The starting design was a 64-residue minibinder that lay with its second helix against the target, a cysteine dioxygenase from Nocardioidaceae.

The target's sequence: MQPLLDAIRTYADDEDLLARVQVPVTGREFHLLRRDDDVEVWMIVWAPGASTGFHDHGTATTAFTVLQGSLVEHNWLGGLQIADIGPGDARAHAAGHVHDVRNVGSRPAISLHAYAPRLDAMHNYRFLGDRITLIGAEPGRA

The binder's starting sequence: SVEELIRRLEELLRKVIAQGRPDVDFLVEFVIIKFSRKAKRAGVSDEEIRKIVKEVLDRVGFDL

In silico complex, binder last:
Amino acid sequence: MQPLLDAIRTYADDEDLLARVQVPVTGREFHLLRRDDDVEVWMIVWAPGASTGFHDHGTATTAFTVLQGSLVEHNWLGGLQIADIGPGDARAHAAGHVHDVRNVGSRPAISLHAYAPRLDAMHNYRFLGDRITLIGAEPGRA
Amino acid sequence: SVEELIRRLEELLRKVIAQGRPDVDFLVEFVIIKFSRKAKRAGVSDEEIRKIVKEVLDRVGFDL
Repeated sequence: MQPLLDAIRTYADDEDLLARVQVPVTGREFHLLRRDDDVEVWMIVWAPGASTGFHDHGTATTAFTVLQGSLVEHNWLGGLQIADIGPGDARAHAAGHVHDVRNVGSRPAISLHAYAPRLDAMHNYRFLGDRITLIGAEPGRA
Repeated sequence: SVEELIRRLEELLRKVIAQGRPDVDFLVEFVIIKFSRKAKRAGVSDEEIRKIVKEVLDRVGFDL
């Protein structure tokens, strides 16, 4: 996980990202920062109320940090574990980890996300209280 | 240097404020966060960072 956190830290100090910051009216805005054979890094800007839905990242390990605002992470670990993620907090997860990340506040948020290996696929899940069920798969973001 | 970081902070704040965008508060906060991370890495205390930010915001005439 340290290589993913190091990749994220590189961009956390990059003020040139200012030109890419646009708060969407709804949903999320995605900005690819790096994609090579080993690592993929994105900046995501979240409108108030935006969420991912329950998903995993296939075979990729993941790390993310909140740069601005706050997010709430709903982690599926055989039951829900919910964590508030504020500026400077970082989270890392092994391959196959399922979570739903939400901007539940009234302000926008910015996060940085790293994946290793490159994000090839994501699987989406329906949350049913006591279990999750696979509802679909999609390729990594273009 | 810290002095160069402060000059850059003021420059970026003036640029963002001049754009007149509806999300100016968020962009101003973005600029402050990047400055604060760099200043902390250069050894500036959190308390001094807050003082510097307040002084620069006062100079550019922006209420956050």

Nobody measured binding here; every structure and outcome was a computed prediction.

The binder's Phe26, Leu27, Phe30 and Val31 covered a hydrophobic patch around the target's Leu18, Val21 and Ile110. On one side, binder Glu29 and Ile33 met target Gln68. On the other, the binder's lysines and arginines faced target Asp13 and Glu15. Each mutant was made from the best design so far, which we'll call the parent sequence.

## Mutant 1: p.Phe30Tyr

We begin with a hydroxyl added to binder Phe30, whose ring rested on target Leu17, Leu18, Val21 and Ile110. Following p.Phe30Tyr, the complex showed impaired predicted binding. The binder could not be placed reliably, so we can only suspect that a polar group was costly to bury in this patch.

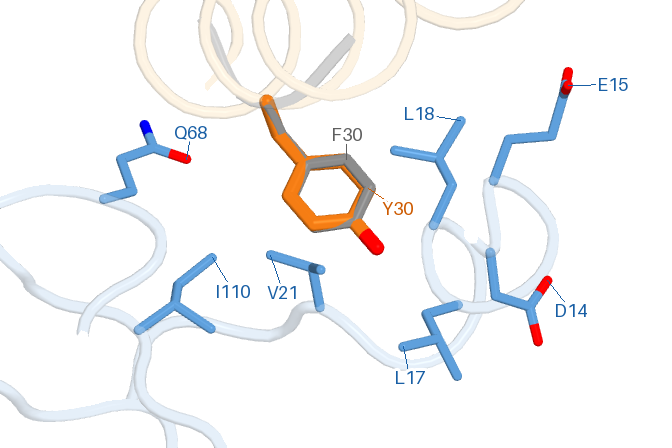
The p.Phe30Tyr swap, old side chain gray and new one orange, with target residues including Leu17, Leu18, Val21 and Ile110 in blue. Each close-up shows one of several predicted models, with close polar atoms joined by dashes; a bond that most other predictions lack is treated as absent in the text.

## Mutant 2: p.Lys34Ile

Binder Lys34 lay along target residues Ala12 to Glu15 and hydrogen-bonded to the backbone of Tyr11 and Ala12. The prediction for p.Lys34Ile, in summary: a large improvement, and a new parent sequence. Yet isoleucine touched only target Asp13, and binder Glu29 stopped packing against target Gln68. Perhaps lysine's hydrogen bonds had never repaid the cost of stripping water from its charge.

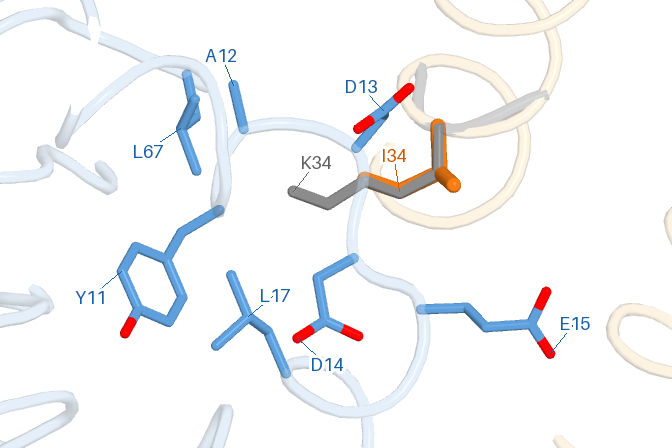
The p.Lys34Ile swap beside target Tyr11, Ala12, Asp13, Asp14 and Glu15.

## Mutant 3: p.Ile33Asn

Binder Ile33, which leaned on target Gln68, became a small amide. The p.Ile33Asn form was predicted to grip the target about as tightly, and the parent stayed. Asparagine hydrogen-bonded to Gln68, and binder Glu29 and Phe30 gained contacts there too. These gains may simply have offset the lost hydrophobic packing.

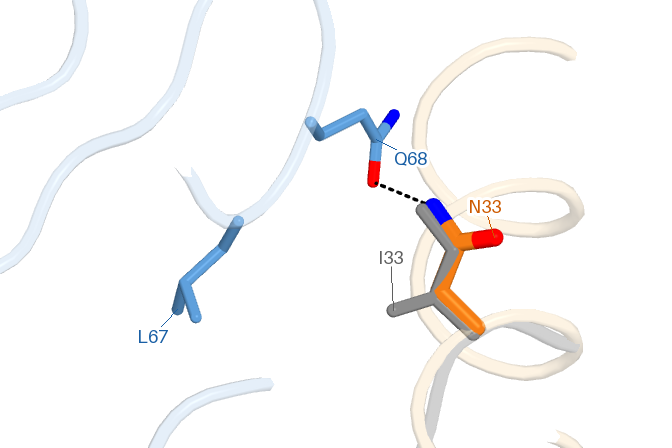
The p.Ile33Asn swap with target Leu67 and Gln68.

## Mutant 4: p.Phe30Ile

Now the binder's Phe30 ring, on the hydrophobic patch, gave way to a branched aliphatic chain. The binder bearing p.Phe30Ile was modelled to engage the target less tightly than the parent did. Isoleucine kept target Leu18, Val21 and Ile110 but lost Leu17. Binder Val16 also left target Leu18, and binder Phe26 lost its backbone hydrogen bond to target Gln68. Branching so near the backbone may have fitted poorly.

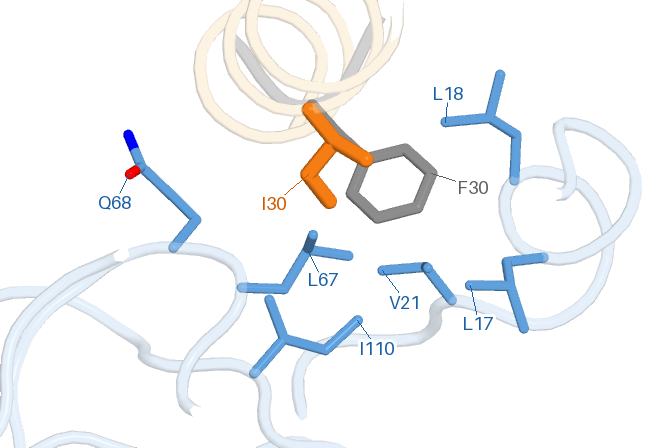
The p.Phe30Ile swap among target Leu17, Leu18, Val21 and Ile110.

## Mutant 5: p.Arg21Asp

This swap reversed the charge of Arg21, a binder loop residue hydrogen-bonded to the backbone of target Val21. The p.Arg21Asp variant's computed grip was hardly tighter or looser than before, so arginine stayed. Aspartate made no lasting contact, while binder Asp23 settled against target Val23. The hydrogen bond seemed dispensable.

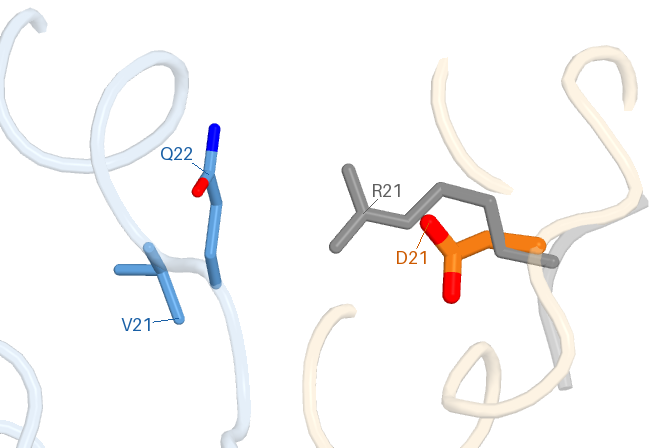
The p.Arg21Asp swap near target Val21 and Gln22.

## Mutant 6: p.Asp23Thr

In the same loop, binder Asp23 only grazed target Val23. Following p.Asp23Thr, predicted binding was essentially unchanged, and the parent stood. Threonine nestled against Val23, but binder Arg21 lost its bond to the target backbone, plausibly an even trade.

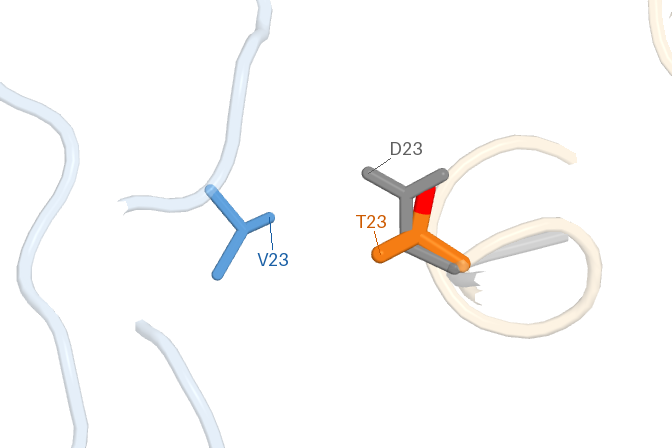
The p.Asp23Thr swap next to target Val23.

## Mutant 7: p.Phe30Leu

Here leucine replaced binder Phe30, still seated on target Leu17, Leu18, Val21 and Ile110. In short, p.Phe30Leu was a predicted improvement, and it joined p.Lys34Ile in the parent sequence. Leucine kept Leu18 and Ile110, gave up the other two, and reached target Leu67. Binder Leu12 and Ile34 closed onto target Leu18 as binder Val16 left it, and binder Phe26 slipped off target Val21. Since isoleucine and tyrosine had both fared worse, shape probably mattered along with hydrophobicity: leucine branches farther out than isoleucine and suits a helix well.

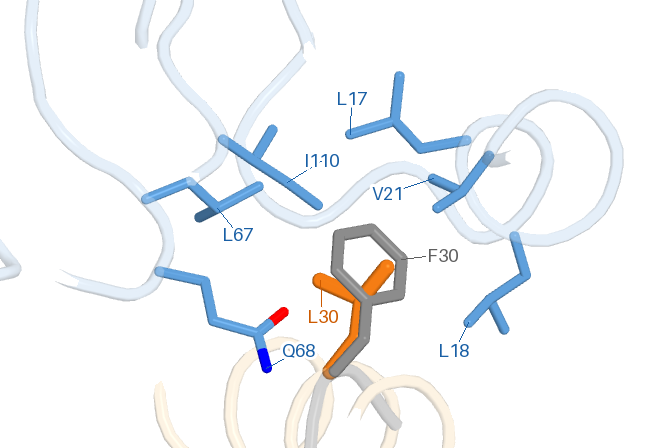
The p.Phe30Leu swap among target Leu18, Val21, Leu67 and Ile110.

## Mutant 8: p.Lys40Arg

Binder Lys40, on the second helix, had no regular partner on the target. The p.Lys40Arg form was expected to grip about as tightly, and was not kept. Arginine found no partner either, though binder Phe26 regained target Val21. Preserving a charge outside the interface presumably changed little.

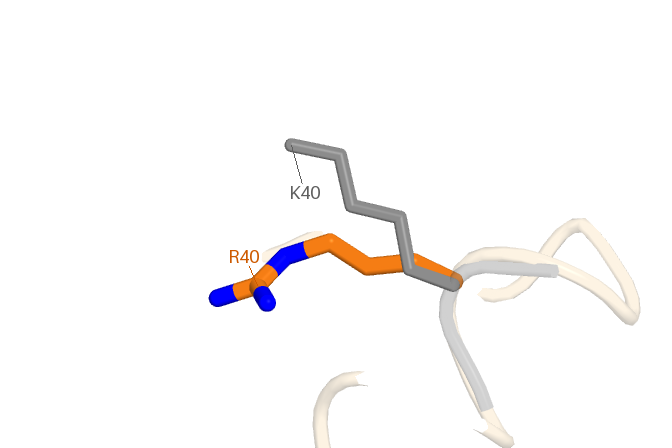
The p.Lys40Arg swap, with no target residue near enough to draw.

## Mutant 9: p.Ile33Lys

Binder Ile33 by now rested on both Leu67 and Gln68 of the target. The binder bearing p.Ile33Lys was predicted to engage far less tightly than the parent did. Lysine touched the same pair, and hydrogen bonds appeared elsewhere, but binder Leu30, Ile34 and Arg37 lost their packing on target Leu67, Leu18 and Ala12, respectively. A long, charged chain beside Leu67 may have unsettled its neighbours.

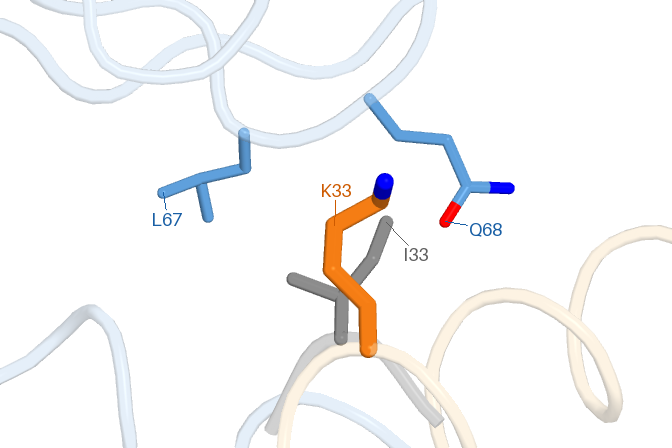
The p.Ile33Lys swap against target Leu67 and Gln68.

## Mutant 10: p.Leu9Phe

Over on the binder's first helix, Leu9 made no consistent contact with the target. The p.Leu9Phe variant's modelled grip was much the same as before, and leucine remained. Phenylalanine also stayed clear of the target, which probably explained the indifference.

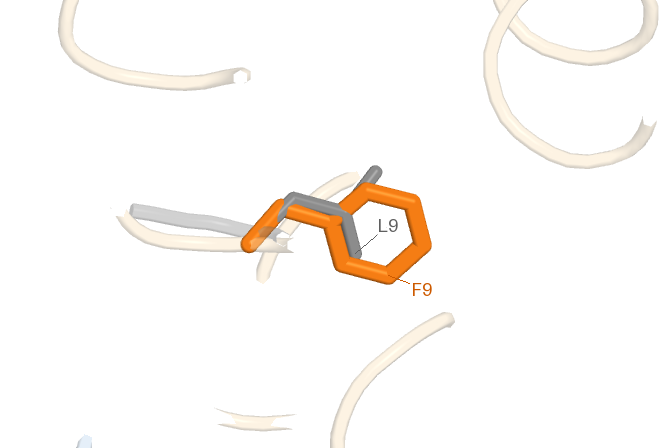
The p.Leu9Phe swap, with no target residue within drawing range.

## Mutant 11: p.Glu29Trp

Binder Glu29 hydrogen-bonded to target Gln68 and formed a salt bridge with target Arg107. Following p.Glu29Trp, the complex showed severely impaired predicted binding. Tryptophan lost both interactions and merely brushed Gln68. Contacts gained by binder Phe26 and Arg37 apparently could not make up for that polar anchor.

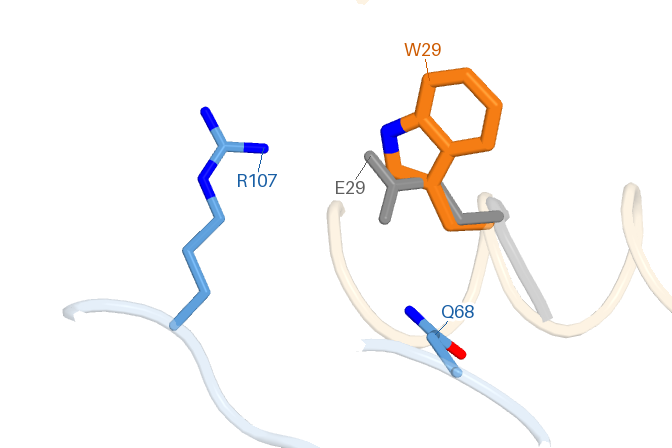
The p.Glu29Trp swap with target Gln68 and Arg107.

## Mutant 12: p.Ile34Leu

Binder Ile34, now touching target Asp13, Glu15 and Leu18, was exchanged for its isomer. The computed verdict on p.Ile34Leu: a neutral change, so isoleucine stayed. Leucine retained only Asp13, while binder Arg37 gained a hydrogen bond to the backbone of target Ala12. Being uncharged and aliphatic seemed to count for more here than exact shape.

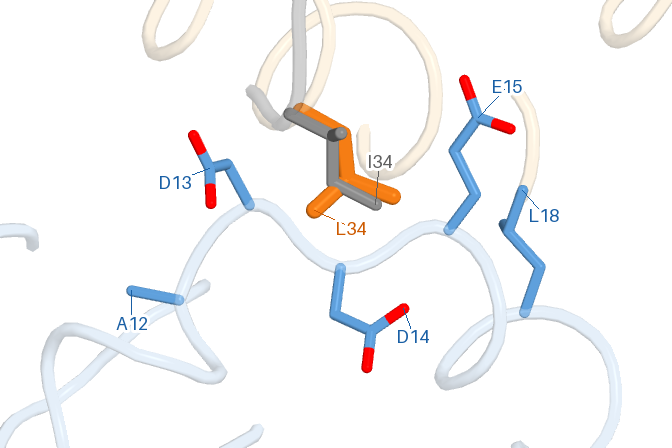
The p.Ile34Leu swap near target Asp13, Glu15 and Leu18.

## Mutant 13: p.Val31Trp

Binder Val31 was a small side chain sitting on target Leu18. The p.Val31Trp form was predicted to grip far less tightly. Tryptophan itself reached more of the target, touching Glu15, Leu18 and Ala19. But binder Leu12 and Leu30 both lost target Leu18, and Leu30 lost target Leu67 too. The big ring likely wedged the hydrophobic centre apart.

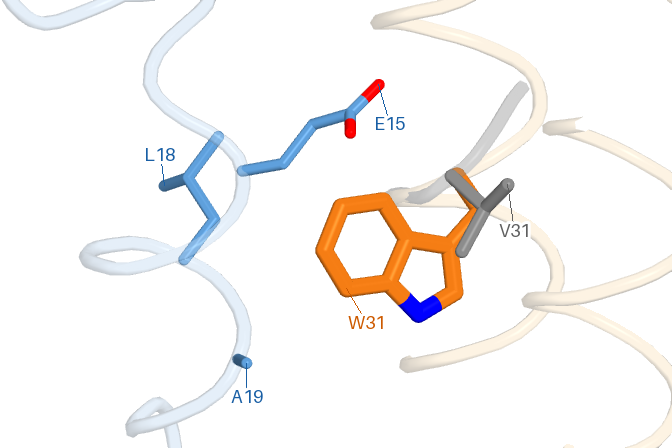
The p.Val31Trp swap beside target Glu15, Leu18 and Ala19.

## Mutant 14: p.Arg37Phe

Binder Arg37 lay against target Ala12 and Asp13. The binder bearing p.Arg37Phe was computed to engage far less tightly than the parent did. No dependable arrangement of the complex emerged, so contacts could not explain the loss. A rigid, nonpolar ring may have been ill suited to this polar edge.

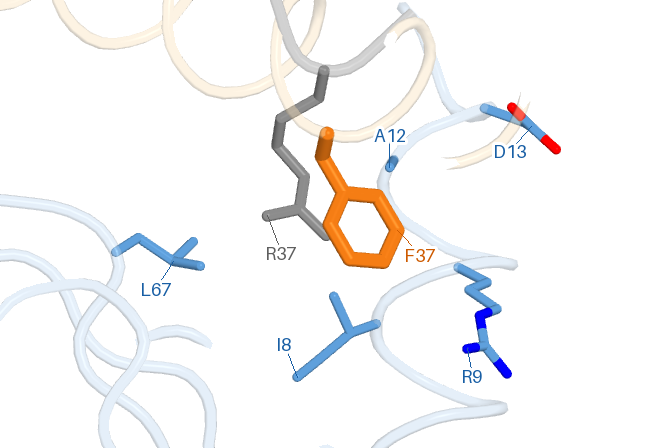
The p.Arg37Phe swap with target Ile8, Arg9, Ala12 and Asp13.

## Mutant 15: p.Ile33Tyr

This swap put an aromatic ring where binder Ile33 met target Leu67 and Gln68. The p.Ile33Tyr variant's predicted grip was much looser than before. Tyrosine kept Leu67 but traded Gln68 for target Pro87. Binder Phe26 lost its backbone bond to target Gln68, and binder Arg37 came off target Ala12. With asparagine tolerated earlier and lysine not, size looked like the limit here.

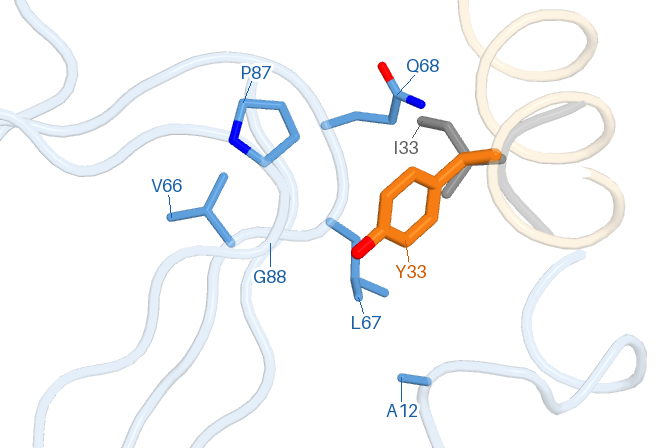
The p.Ile33Tyr swap among target Leu67, Gln68 and Pro87.

## Mutant 16: p.Lys38Phe

Binder Lys38 touched target Asp13 and formed a salt bridge with target Glu15. Following p.Lys38Phe, the complex showed greatly impaired modelled binding. The binder sat differently, with the phenylalanine on target Leu67 and Pro87. The lysine's charge pairing had probably helped hold the helix in register.

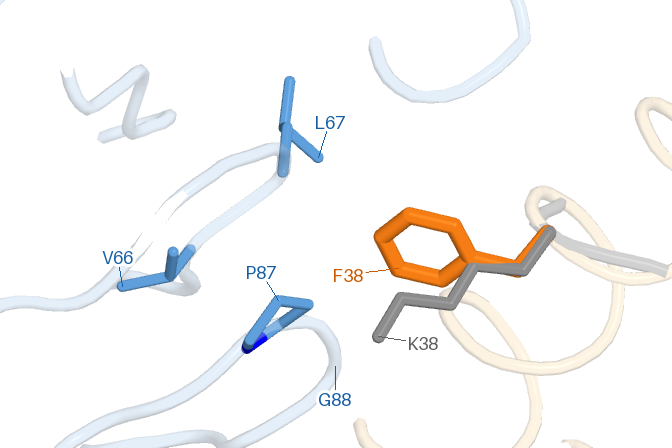
The p.Lys38Phe swap near target Leu67 and Pro87, with the old binder laid onto the new pose.

## Mutant 17: p.Arg37Asn

Binder Arg37, against target Ala12 and Asp13, became a short, neutral amide. The prediction for p.Arg37Asn, in summary: an improvement, and the swap was kept. Asparagine preserved both contacts and hydrogen-bonded to the backbone of Ala12. Binder Leu30, Ile34 and Lys38 gained packing on target Val21, Asp14 and Glu15, respectively. Arginine had made that hydrogen bond in other mutants without an overall gain, so a compact polar fit may have mattered more than the bond alone.

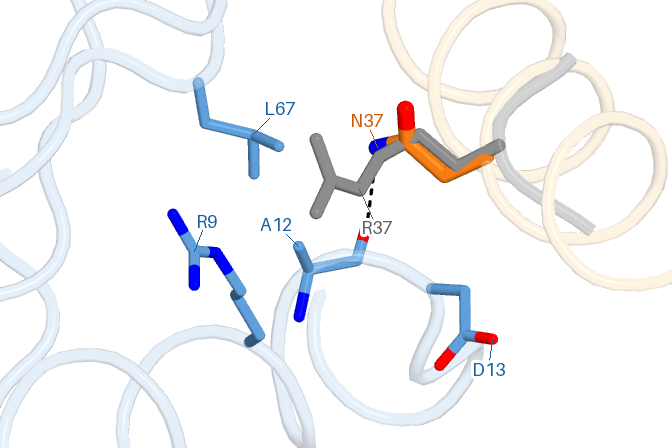
The p.Arg37Asn swap beside target Arg9, Ala12 and Asp13.

## What this target wanted

The best design carried p.Phe30Leu, p.Lys34Ile and p.Arg37Asn. It was predicted to bind far better than the start, with a confidently modelled interface.

Its sequence: SVEELIRRLEELLRKVIAQGRPDVDFLVELVIIIFSNKAKRAGVSDEEIRKIVKEVLDRVGFDL

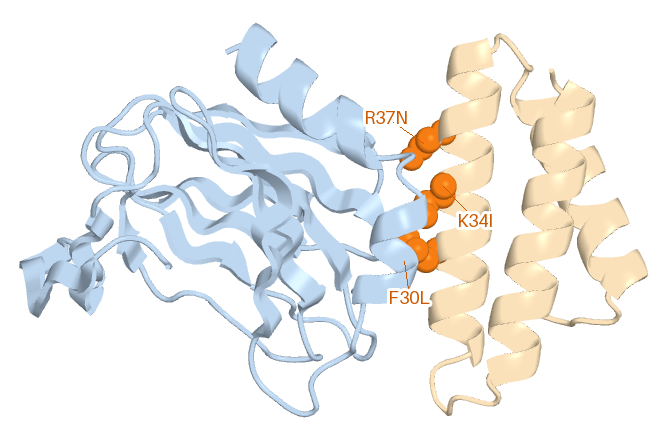
The whole final complex, target pale blue and binder pale orange, with side chains that differ from the start as orange spheres.

So what did the predictions favour? At the centre, they favoured a close-fitting hydrophobic face, with binder Phe26, Leu27, Leu30 and Val31 over target Leu18, Val21, Leu67 and Ile110. On the binder, leucine did best of the residues tried at 30, position 31 preferred valine to tryptophan, 33 accepted modestly sized isoleucine or asparagine, and 34 preferred an aliphatic chain to lysine.

Around that centre, they favoured polar partners: binder Glu29 for target Gln68, binder Asn37 for the backbone of target Ala12, and binder Lys38 for target Glu15. The swaps at binder positions 9, 21, 23 and 40 made little difference.

The things to avoid were lysine at binder position 33 or 34, and new aromatic bulk along the contact helix, which brought large predicted losses at 29, 31, 33, 37 and 38. A side chain's own contacts were a poor guide unless we also asked what had happened to its neighbours.